The target is an EfeO-type cupredoxin-like domain-containing protein from Azospirillum.

Target sequence: MSAAASPTLAGDDPSFIIEFNDGTMSPQRLEVPADTRFELRLVNKGRTPAEFESLPLRKEKVLAPESESFMVIKGLDPGEYPFFDDFHPEAPPAVLVAK

Starting antibody Fv, numbered sequentially along each chain: VH: QVQLQQPGAELVKPGASVKLSCKASGYTSTDLYIHWVKQRPGHGLEWIGEIYIAKGDTNYNEKIQKKATLTADKSSSTAFMQLSSLTSEDSAVYYCARGRASSYFDVWGAGTTVTVSS VL: DILLTQSPAILSVSPGERVSFSCRASQSIDDNLHWYQQRTNGSPRLLIKYASYSLSGIPSRFSGSGSGTDFTLSINSVESEDIANYYCQQSNDEQLTFGSGTKLEIK

Predicted starting complex, target first:
């Protein structure tokens, strides 16, 4: 196994969930800790593809229908980090709020 | 719909510099990654670098000689690429393109043709 | 840097034929591979993102497949408007690279 294979998620890292459902994202406003490593769990409950995309975080993850995935976010400066689902551009964007 | 506007052509002398512009229209956010791509006549596409308009952060292709300096004017949603110390090898079409978070290019400008002639 | 090798350099086919374009990465890039079409005197156009997801407005005859190091773009029935160069591009790291391209010609 390569030493650079995967980020390690310790049992103490906070974990947060974002749900996608054919053009909806929940929650619309998600508070996360600033300056802290955390896991973001992405769950697509819909029957169409979904996408977590955030330009200020520079993170993007495509989710097949009825699937889930995760990503590790390294410490964020305090602030707001909008994200959207590019498969459903009519949906209002959501936001991560780092405090 | 986002559009990227580039001037059509620039004629420059060897050794000079030129500043190319890429103006985004139909877009109200400064959360915008602009990439620059070079294409010499009869050749493929070569990525030059990128700039994040909101903060001016840049990332350049490390495998090619640095000719380009990327800047941005956030108030006008315009990216600029200055090419310096021009030679005939710099004659090419230069595209700007919008990058998504994973750096694929879903909107392209029409390109600026730079001709370096003695 | 991640090298993308496209083969063959030229594909010459008759209208209505199925054609496949190959792109091979020098290391695994998972699904971080995107395909572009560039017609003569035109700008590149994104066809496929993440190896297999077609963009809105792209004709259904275009499809993409693959992951890891081997990727394929296919046209299931070539039309005359498909005459173009086709490029793959990777976004697996911050040093973006394009393949050298494959030119599609109609016999």

All structures and outcomes here come from computational predictions, not from measurements of binding.

## Mutant 1: heavy-chain Y33K

Heavy-chain Y33K, in CDR-H1, is predicted to impair binding severely. The tyrosine hydrogen-bonds to the backbone of target L55 and rests against target L55 and R58, whereas the lysine mutant cannot be placed reliably. Lysine probably fails to replace the ring and its hydroxyl, and its charge may repel target R58. The starting design remains the running best.

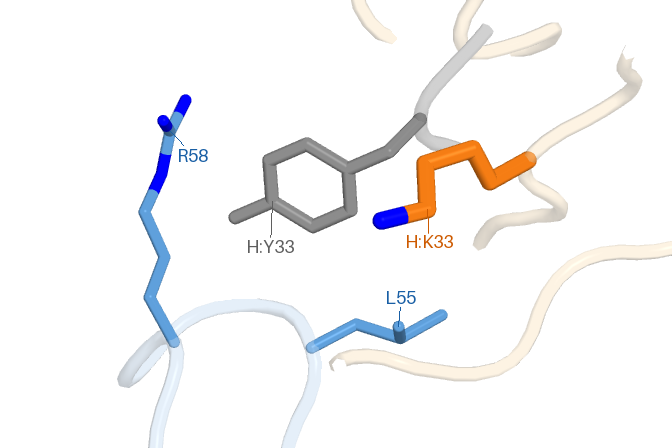
Heavy-chain Y33K, with the old side chain in gray, the new one in orange, and target L55 and R58 in blue. Here and below, any dashes link polar atoms that lie close in one sampled model; a bond that most other predictions lack is treated as absent in the text.

## Mutant 2: heavy-chain Y33G

With heavy-chain Y33G, predicted binding is also much weaker, and no dependable bound structure emerges. Glycine removes the side chain without adding charge, which suggests that losing the tyrosine is damaging in itself.

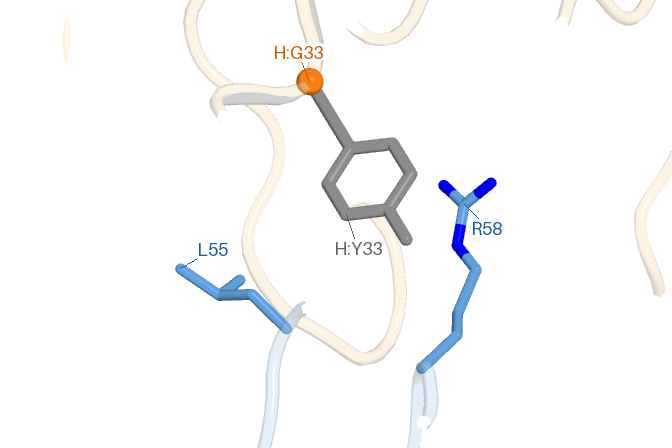
Heavy-chain Y33G, overlaid on the earlier design's pose, with target L55 and R58.

## Mutant 3: heavy-chain Y33F

Heavy-chain Y33F is predicted to destabilize the complex, though less drastically. The ring still lies against target L55 and R58, but the backbone hydrogen bond is gone, and heavy-chain R100 loses its packing against target E53 and F84. Both parts of the tyrosine seem to matter: the ring covers the surface and the hydroxyl anchors it.

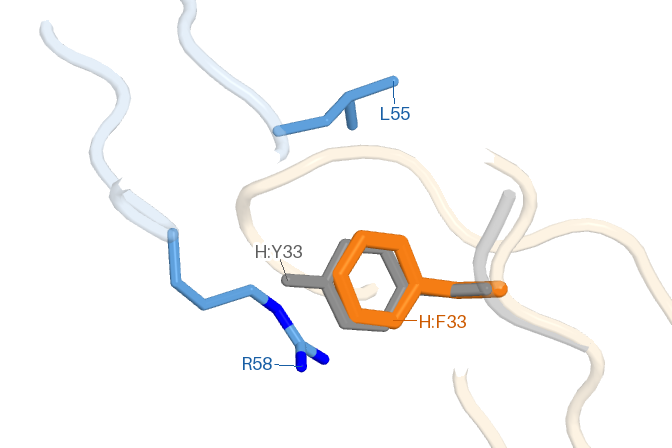
Heavy-chain Y33F beside target L55 and R58.

## Mutant 4: heavy-chain T28K

Heavy-chain T28K leaves predicted binding essentially unchanged. Neither side chain at this CDR-H1 position keeps contact with the target, so the added charge probably has no partner. The substitution is not carried forward.

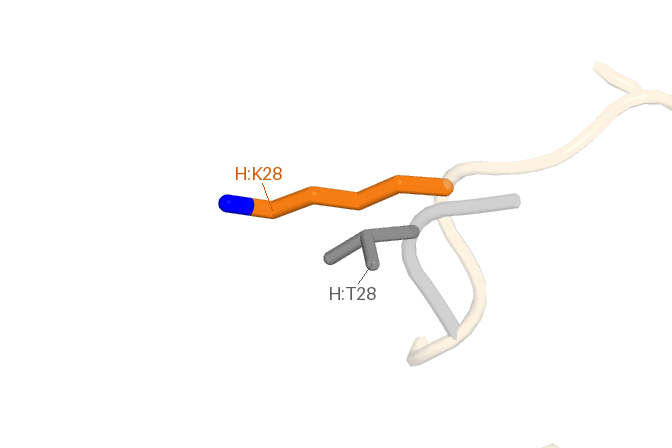
Heavy-chain T28K, with no target residue near enough to draw.

## Mutant 5: heavy-chain R100D and S102N

Together, heavy-chain R100D and S102N in CDR-H3 are predicted to destabilize the complex greatly. In the running best, heavy-chain R100 forms salt bridges with target E53 and D86 and packs against target E53 and F84, while the backbone of heavy-chain S102 hydrogen-bonds to target E60.

The mutant has no trustworthy binding geometry. Placing aspartate beside acidic target residues is a plausible cause, but the pair does not separate that effect from the asparagine's.

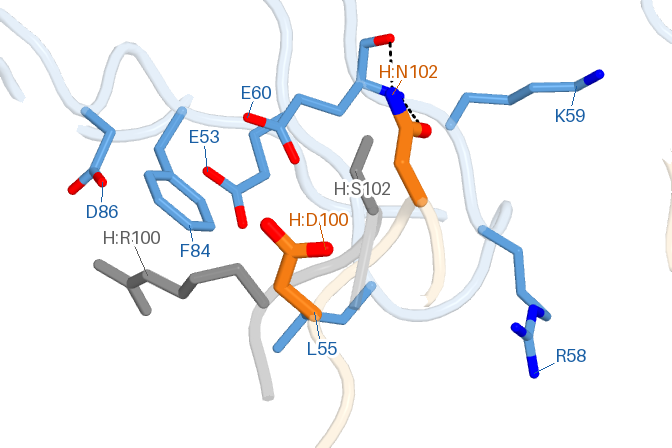
Heavy-chain R100D and S102N amid target residues including E53, E60, F84 and D86.

## Mutant 6: heavy-chain R100L

Predicted binding is weaker with heavy-chain R100L. Leucine still touches target E53, but gives up the salt bridges and the contact with target F84. Next door, heavy-chain A101 loses its backbone hydrogen bond to target E60. Hydrophobic bulk appears to be a poor replacement for a long, positive side chain on this acidic patch.

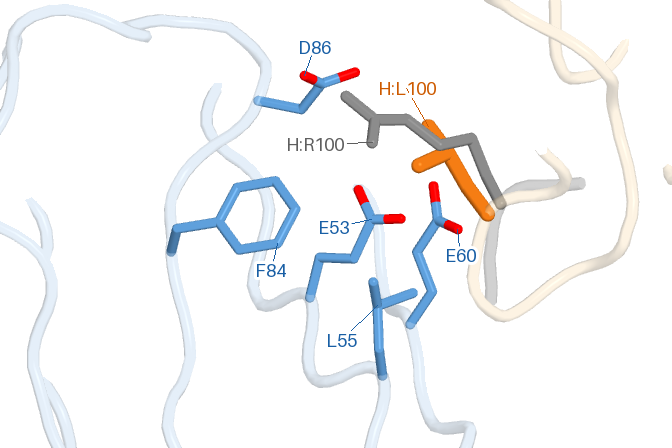
Heavy-chain R100L with target E53, L55, E60, F84 and D86.

## Mutant 7: heavy-chain S103G

Heavy-chain S103G, in CDR-H3, is predicted to impair binding sharply. It removes the hydroxyl that hydrogen-bonds to target R58, and the antibody's placement becomes uncertain. With its present neighbors, the loop may depend on that bond or tolerate glycine's flexibility poorly.

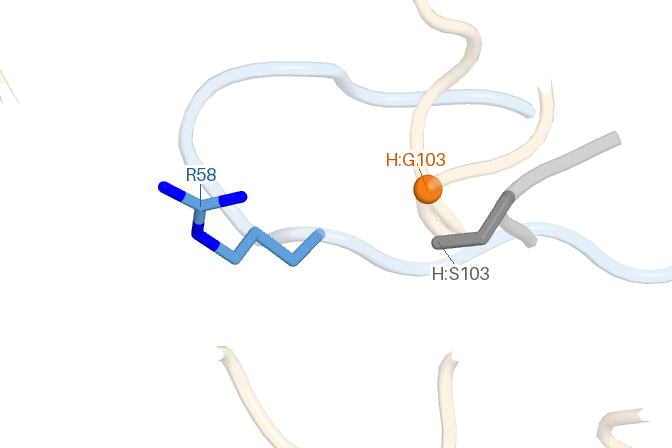
Heavy-chain S103G next to target R58.

## Mutant 8: heavy-chain Y52L

Heavy-chain Y52L, in CDR-H2, makes predicted binding far weaker. The tyrosine only grazes target L55 and P56, yet the leucine mutant yields no convincing complex. Such light contacts do not explain so large an effect, though the ring may help support the surrounding loops.

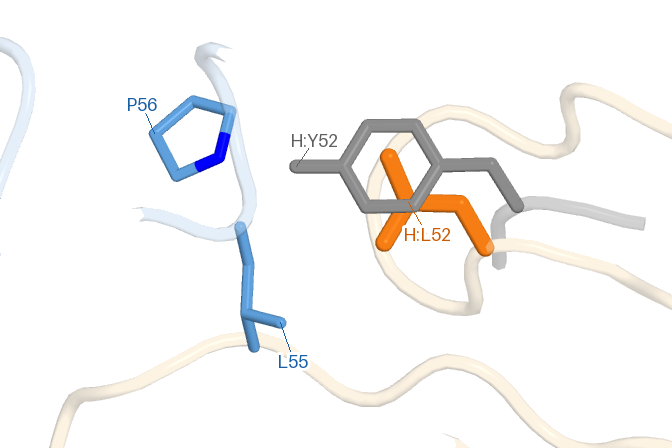
Heavy-chain Y52L near target L55 and P56.

## Mutant 9: heavy-chain D31L

Heavy-chain D31L, in CDR-H1, is predicted to destabilize the complex severely. The aspartate sits against target L55, which looks like a natural partner for leucine, but the mutant cannot be positioned with confidence. The contact offers no clear explanation; perhaps a small polar residue better suits the loop's shape or its exposure to water.

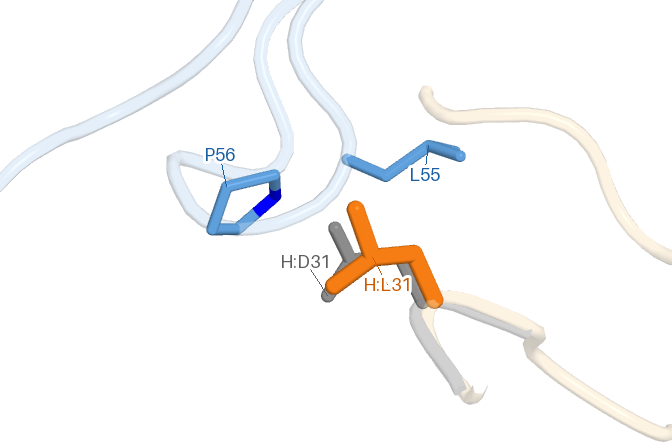
Heavy-chain D31L, superimposed on the earlier design's pose, with target L55 and P56.

## Mutant 10: heavy-chain S102T

Predicted binding stays about the same with heavy-chain S102T. Like serine, threonine packs against target E60 and hydrogen-bonds to it through the backbone. The extra methyl group seems to fit without adding anything, and the running best keeps serine.

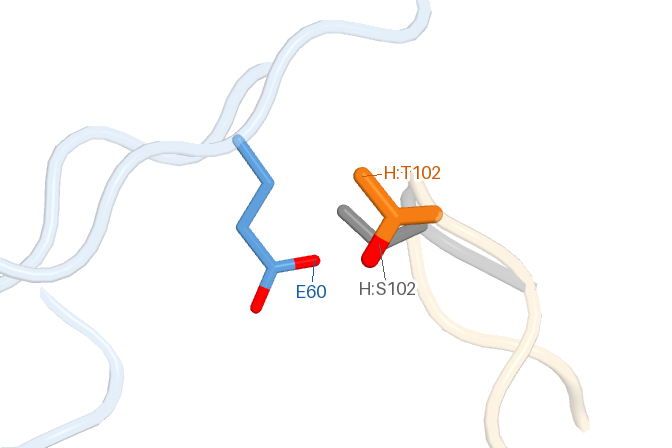
Heavy-chain S102T beside target E60.

## Mutant 11: light-chain E94M

Light-chain E94M, in CDR-L3, is predicted to improve binding. The glutamate has no persistent target contact, while methionine packs against target R58. Arginine has a hydrocarbon stem and a flat head that a flexible nonpolar side chain can cover, which may explain the gain. Target R58 also already has a salt-bridge partner in heavy-chain E50. This mutant becomes the running best.

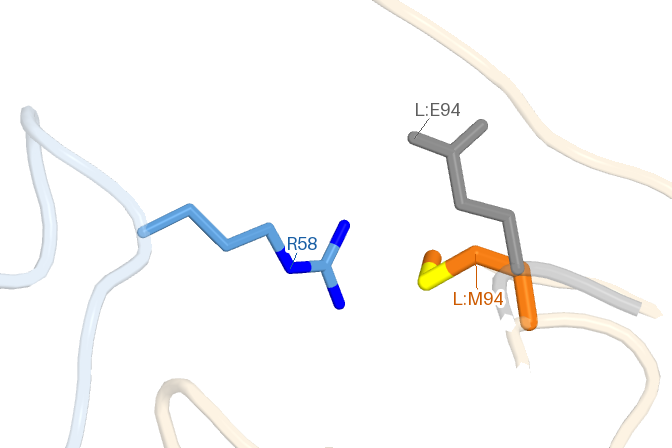
Light-chain E94M beside target R58.

## Mutant 12: heavy-chain S102L and S103T

Combining heavy-chain S102L and S103T is predicted to impair binding. In the new running best, heavy-chain S102 hydrogen-bonds to target E60 through its side chain as well as its backbone. Leucine keeps the backbone bond and the packing but has no hydroxyl, while threonine at heavy-chain position 103 merely brushes target R58 instead of bonding to it.

Hydrogen bonds from heavy-chain A101 to target E60 and from heavy-chain Y104 to target E51 also disappear. Either substitution could be responsible, and neither is kept.

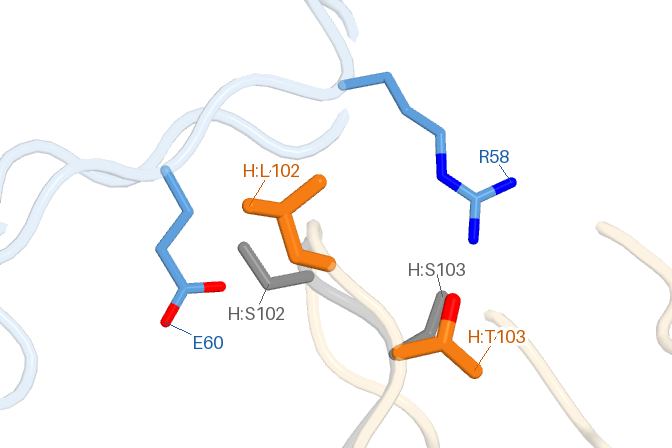
Heavy-chain S102L and S103T with target R58 and E60.

## Mutant 13: heavy-chain S102R

With heavy-chain S102R, predicted binding is weaker. Arginine retains the backbone bond and packing with target E60, but loses serine's side-chain hydrogen bond and forms no salt bridge in return. A short hydroxyl-bearing residue apparently fits here better than a long one, even when the charge is complementary.

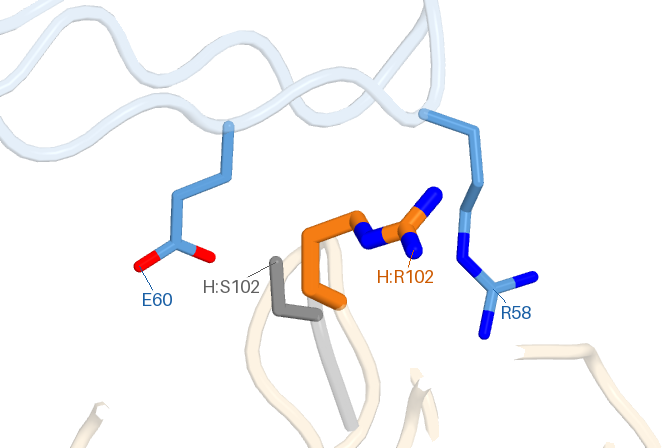
Heavy-chain S102R next to target E60.

## Mutant 14: heavy-chain Y104R and light-chain N32K

Heavy-chain Y104R in CDR-H3, paired with light-chain N32K in CDR-L1, is predicted to stabilize the complex. The tyrosine hydrogen-bonds to target E51 and E60 and packs against the latter. Arginine instead forms salt bridges with target E51, E53, E60 and D86, a cluster well suited to its broad, positively charged head.

Light-chain position 32 has no lasting target contact before or after. The contacts therefore point toward the arginine, but neither substitution is tested alone, so the gain belongs to the pair. Both enter the running best.

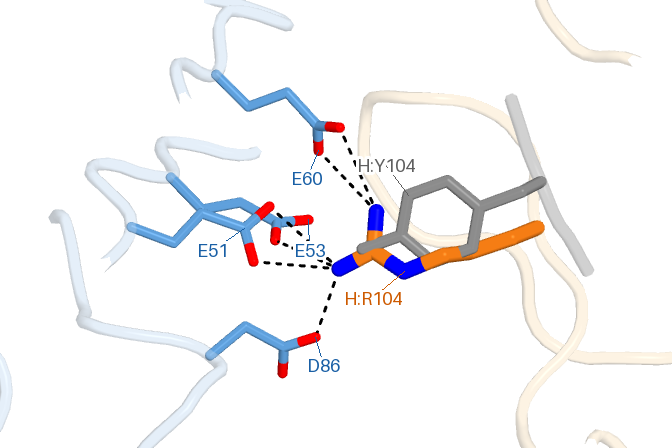
Heavy-chain Y104R among target E51, E53, E60 and D86.

## Mutant 15: heavy-chain Y52D

Heavy-chain Y52D is predicted to impair binding greatly. The tyrosine's glancing contact with target L55 and P56 vanishes, and the CDR-H3 contacts rearrange. Backbone hydrogen bonds from heavy-chain A101 to target R58 and from heavy-chain S102 to target E60 are lost, while heavy-chain S102 and S103 gain bonds to target R58 and E60, respectively. These changes in another loop suggest that the ring helps set how the antibody sits.

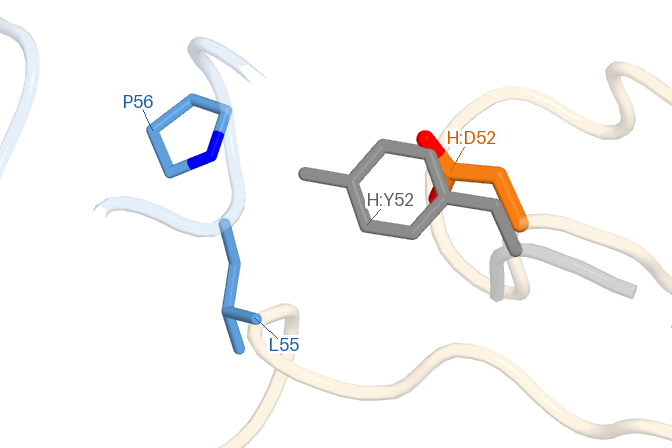
Heavy-chain Y52D with target L55 and P56.

## Mutant 16: heavy-chain S103K

Heavy-chain S103K is predicted to destabilize the complex. Lysine lies against target R58 without serine's hydrogen bond, and heavy-chain A101 loses its backbone bond to the same residue. A long, positive side chain probably crowds or repels that arginine.

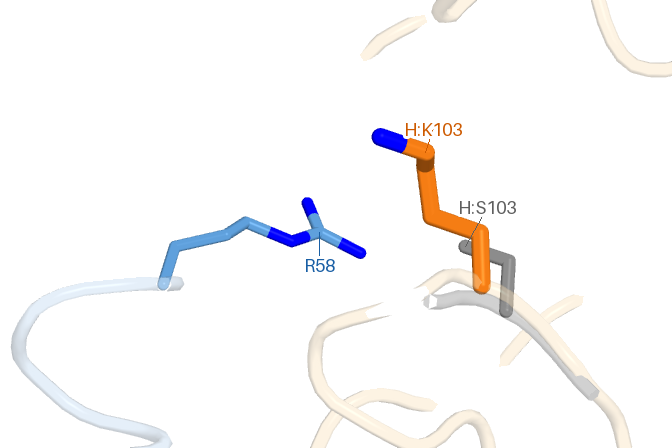
Heavy-chain S103K beside target R58.

## Mutant 17: heavy-chain Y52S

Predicted binding is much weaker with heavy-chain Y52S. Serine makes no sustained target contact, heavy-chain D31 comes away from target L55 and P56, and heavy-chain Y33 loses its bond to the backbone of target L55. Heavy-chain S102 and S103 gain the same bonds as with Y52D, evidently without compensating. Hydrophobic, acidic and small polar replacements all fare badly, which is consistent with a structural role for the tyrosine.

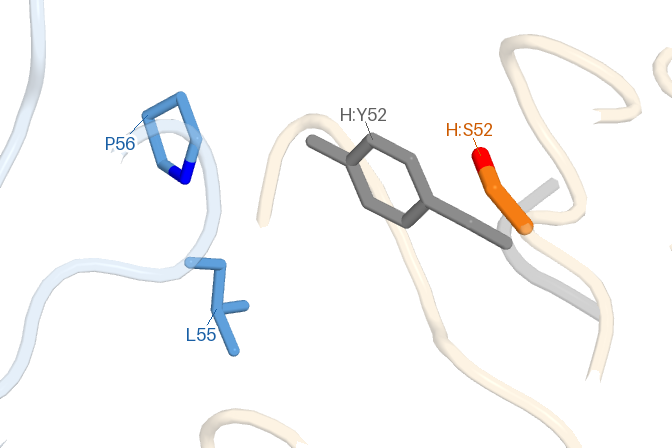
Heavy-chain Y52S near target L55 and P56.

## Mutant 18: heavy-chain S103G

Made in the current running best, heavy-chain S103G is predicted to improve binding, and it is kept. The serine's hydrogen bond to target R58 goes, glycine makes no stable contact, and heavy-chain A101 stops packing against target E53, so the contacts do not account for the gain.

The same substitution is strongly unfavorable in mutant 7, which lacks light-chain E94M, light-chain N32K and heavy-chain Y104R. One possibility is that the newer interactions hold the interface well enough for glycine to let the loop relax without dislodging it.

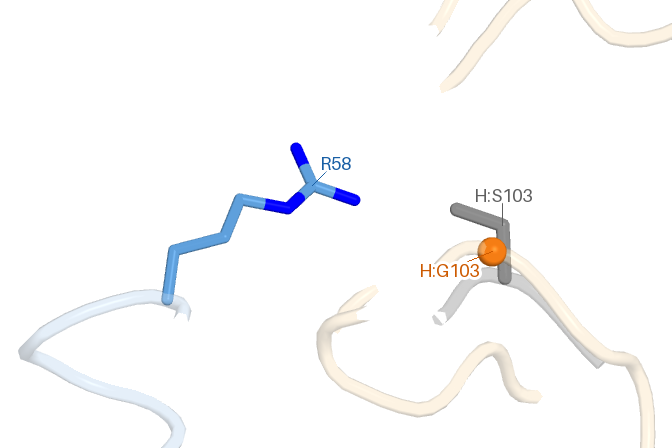
Heavy-chain S103G with target R58.

## What this target wants

Mutant 18 is the overall best, with predicted binding far stronger than that of the starting design. It carries heavy-chain S103G and Y104R and light-chain N32K and E94M.

Final sequence: VH: QVQLQQPGAELVKPGASVKLSCKASGYTSTDLYIHWVKQRPGHGLEWIGEIYIAKGDTNYNEKIQKKATLTADKSSSTAFMQLSSLTSEDSAVYYCARGRASGRFDVWGAGTTVTVSS VL: DILLTQSPAILSVSPGERVSFSCRASQSIDDKLHWYQQRTNGSPRLLIKYASYSLSGIPSRFSGSGSGTDFTLSINSVESEDIANYYCQQSNDMQLTFGSGTKLEIK

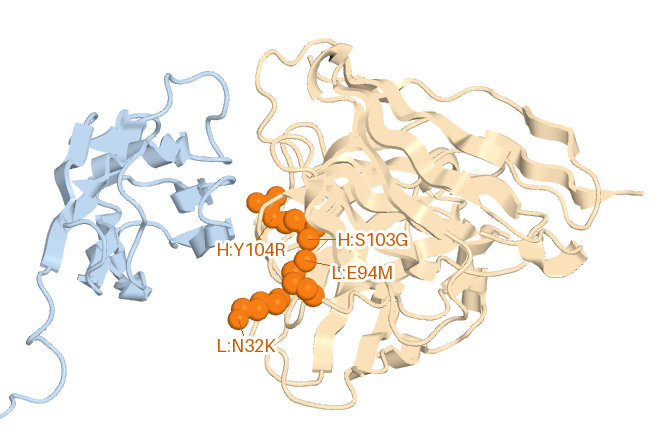
The whole final complex, with the target in pale blue, the antibody in pale orange, and side chains that differ from the start as orange spheres.

The predictions favor well-placed positive charge facing the acidic patch of target E51, E53, E60 and D86. Heavy-chain R100 and R104 supply it, although the latter is tested only together with light-chain N32K. Light-chain K49 also forms salt bridges to this patch, while light-chain Y50 and Y53 between them cover target P49, E60, V62 and F87. Those three positions are never varied, so their importance is inferred from contacts alone.

Around target L55 and R58, the predictions favor tyrosine at heavy-chain position 33, for both ring and hydroxyl, and methionine over glutamate at light-chain position 94. Heavy-chain E50, also unvaried, pairs with the charge of target R58. Heavy-chain D31 and Y52 are worth preserving despite their modest contacts.

Where the CDR-H3 backbone bonds to target E53, R58 and E60, the best modelled design uses small residues: heavy-chain A101, S102 and G103. Threonine is tolerated at heavy-chain position 102 in the starting design, and glycine at 103 is favored only with the other retained substitutions in place. The predictions argue against bulky residues at those two positions, against removing the charge of heavy-chain R100, and against replacing heavy-chain Y33 or Y52.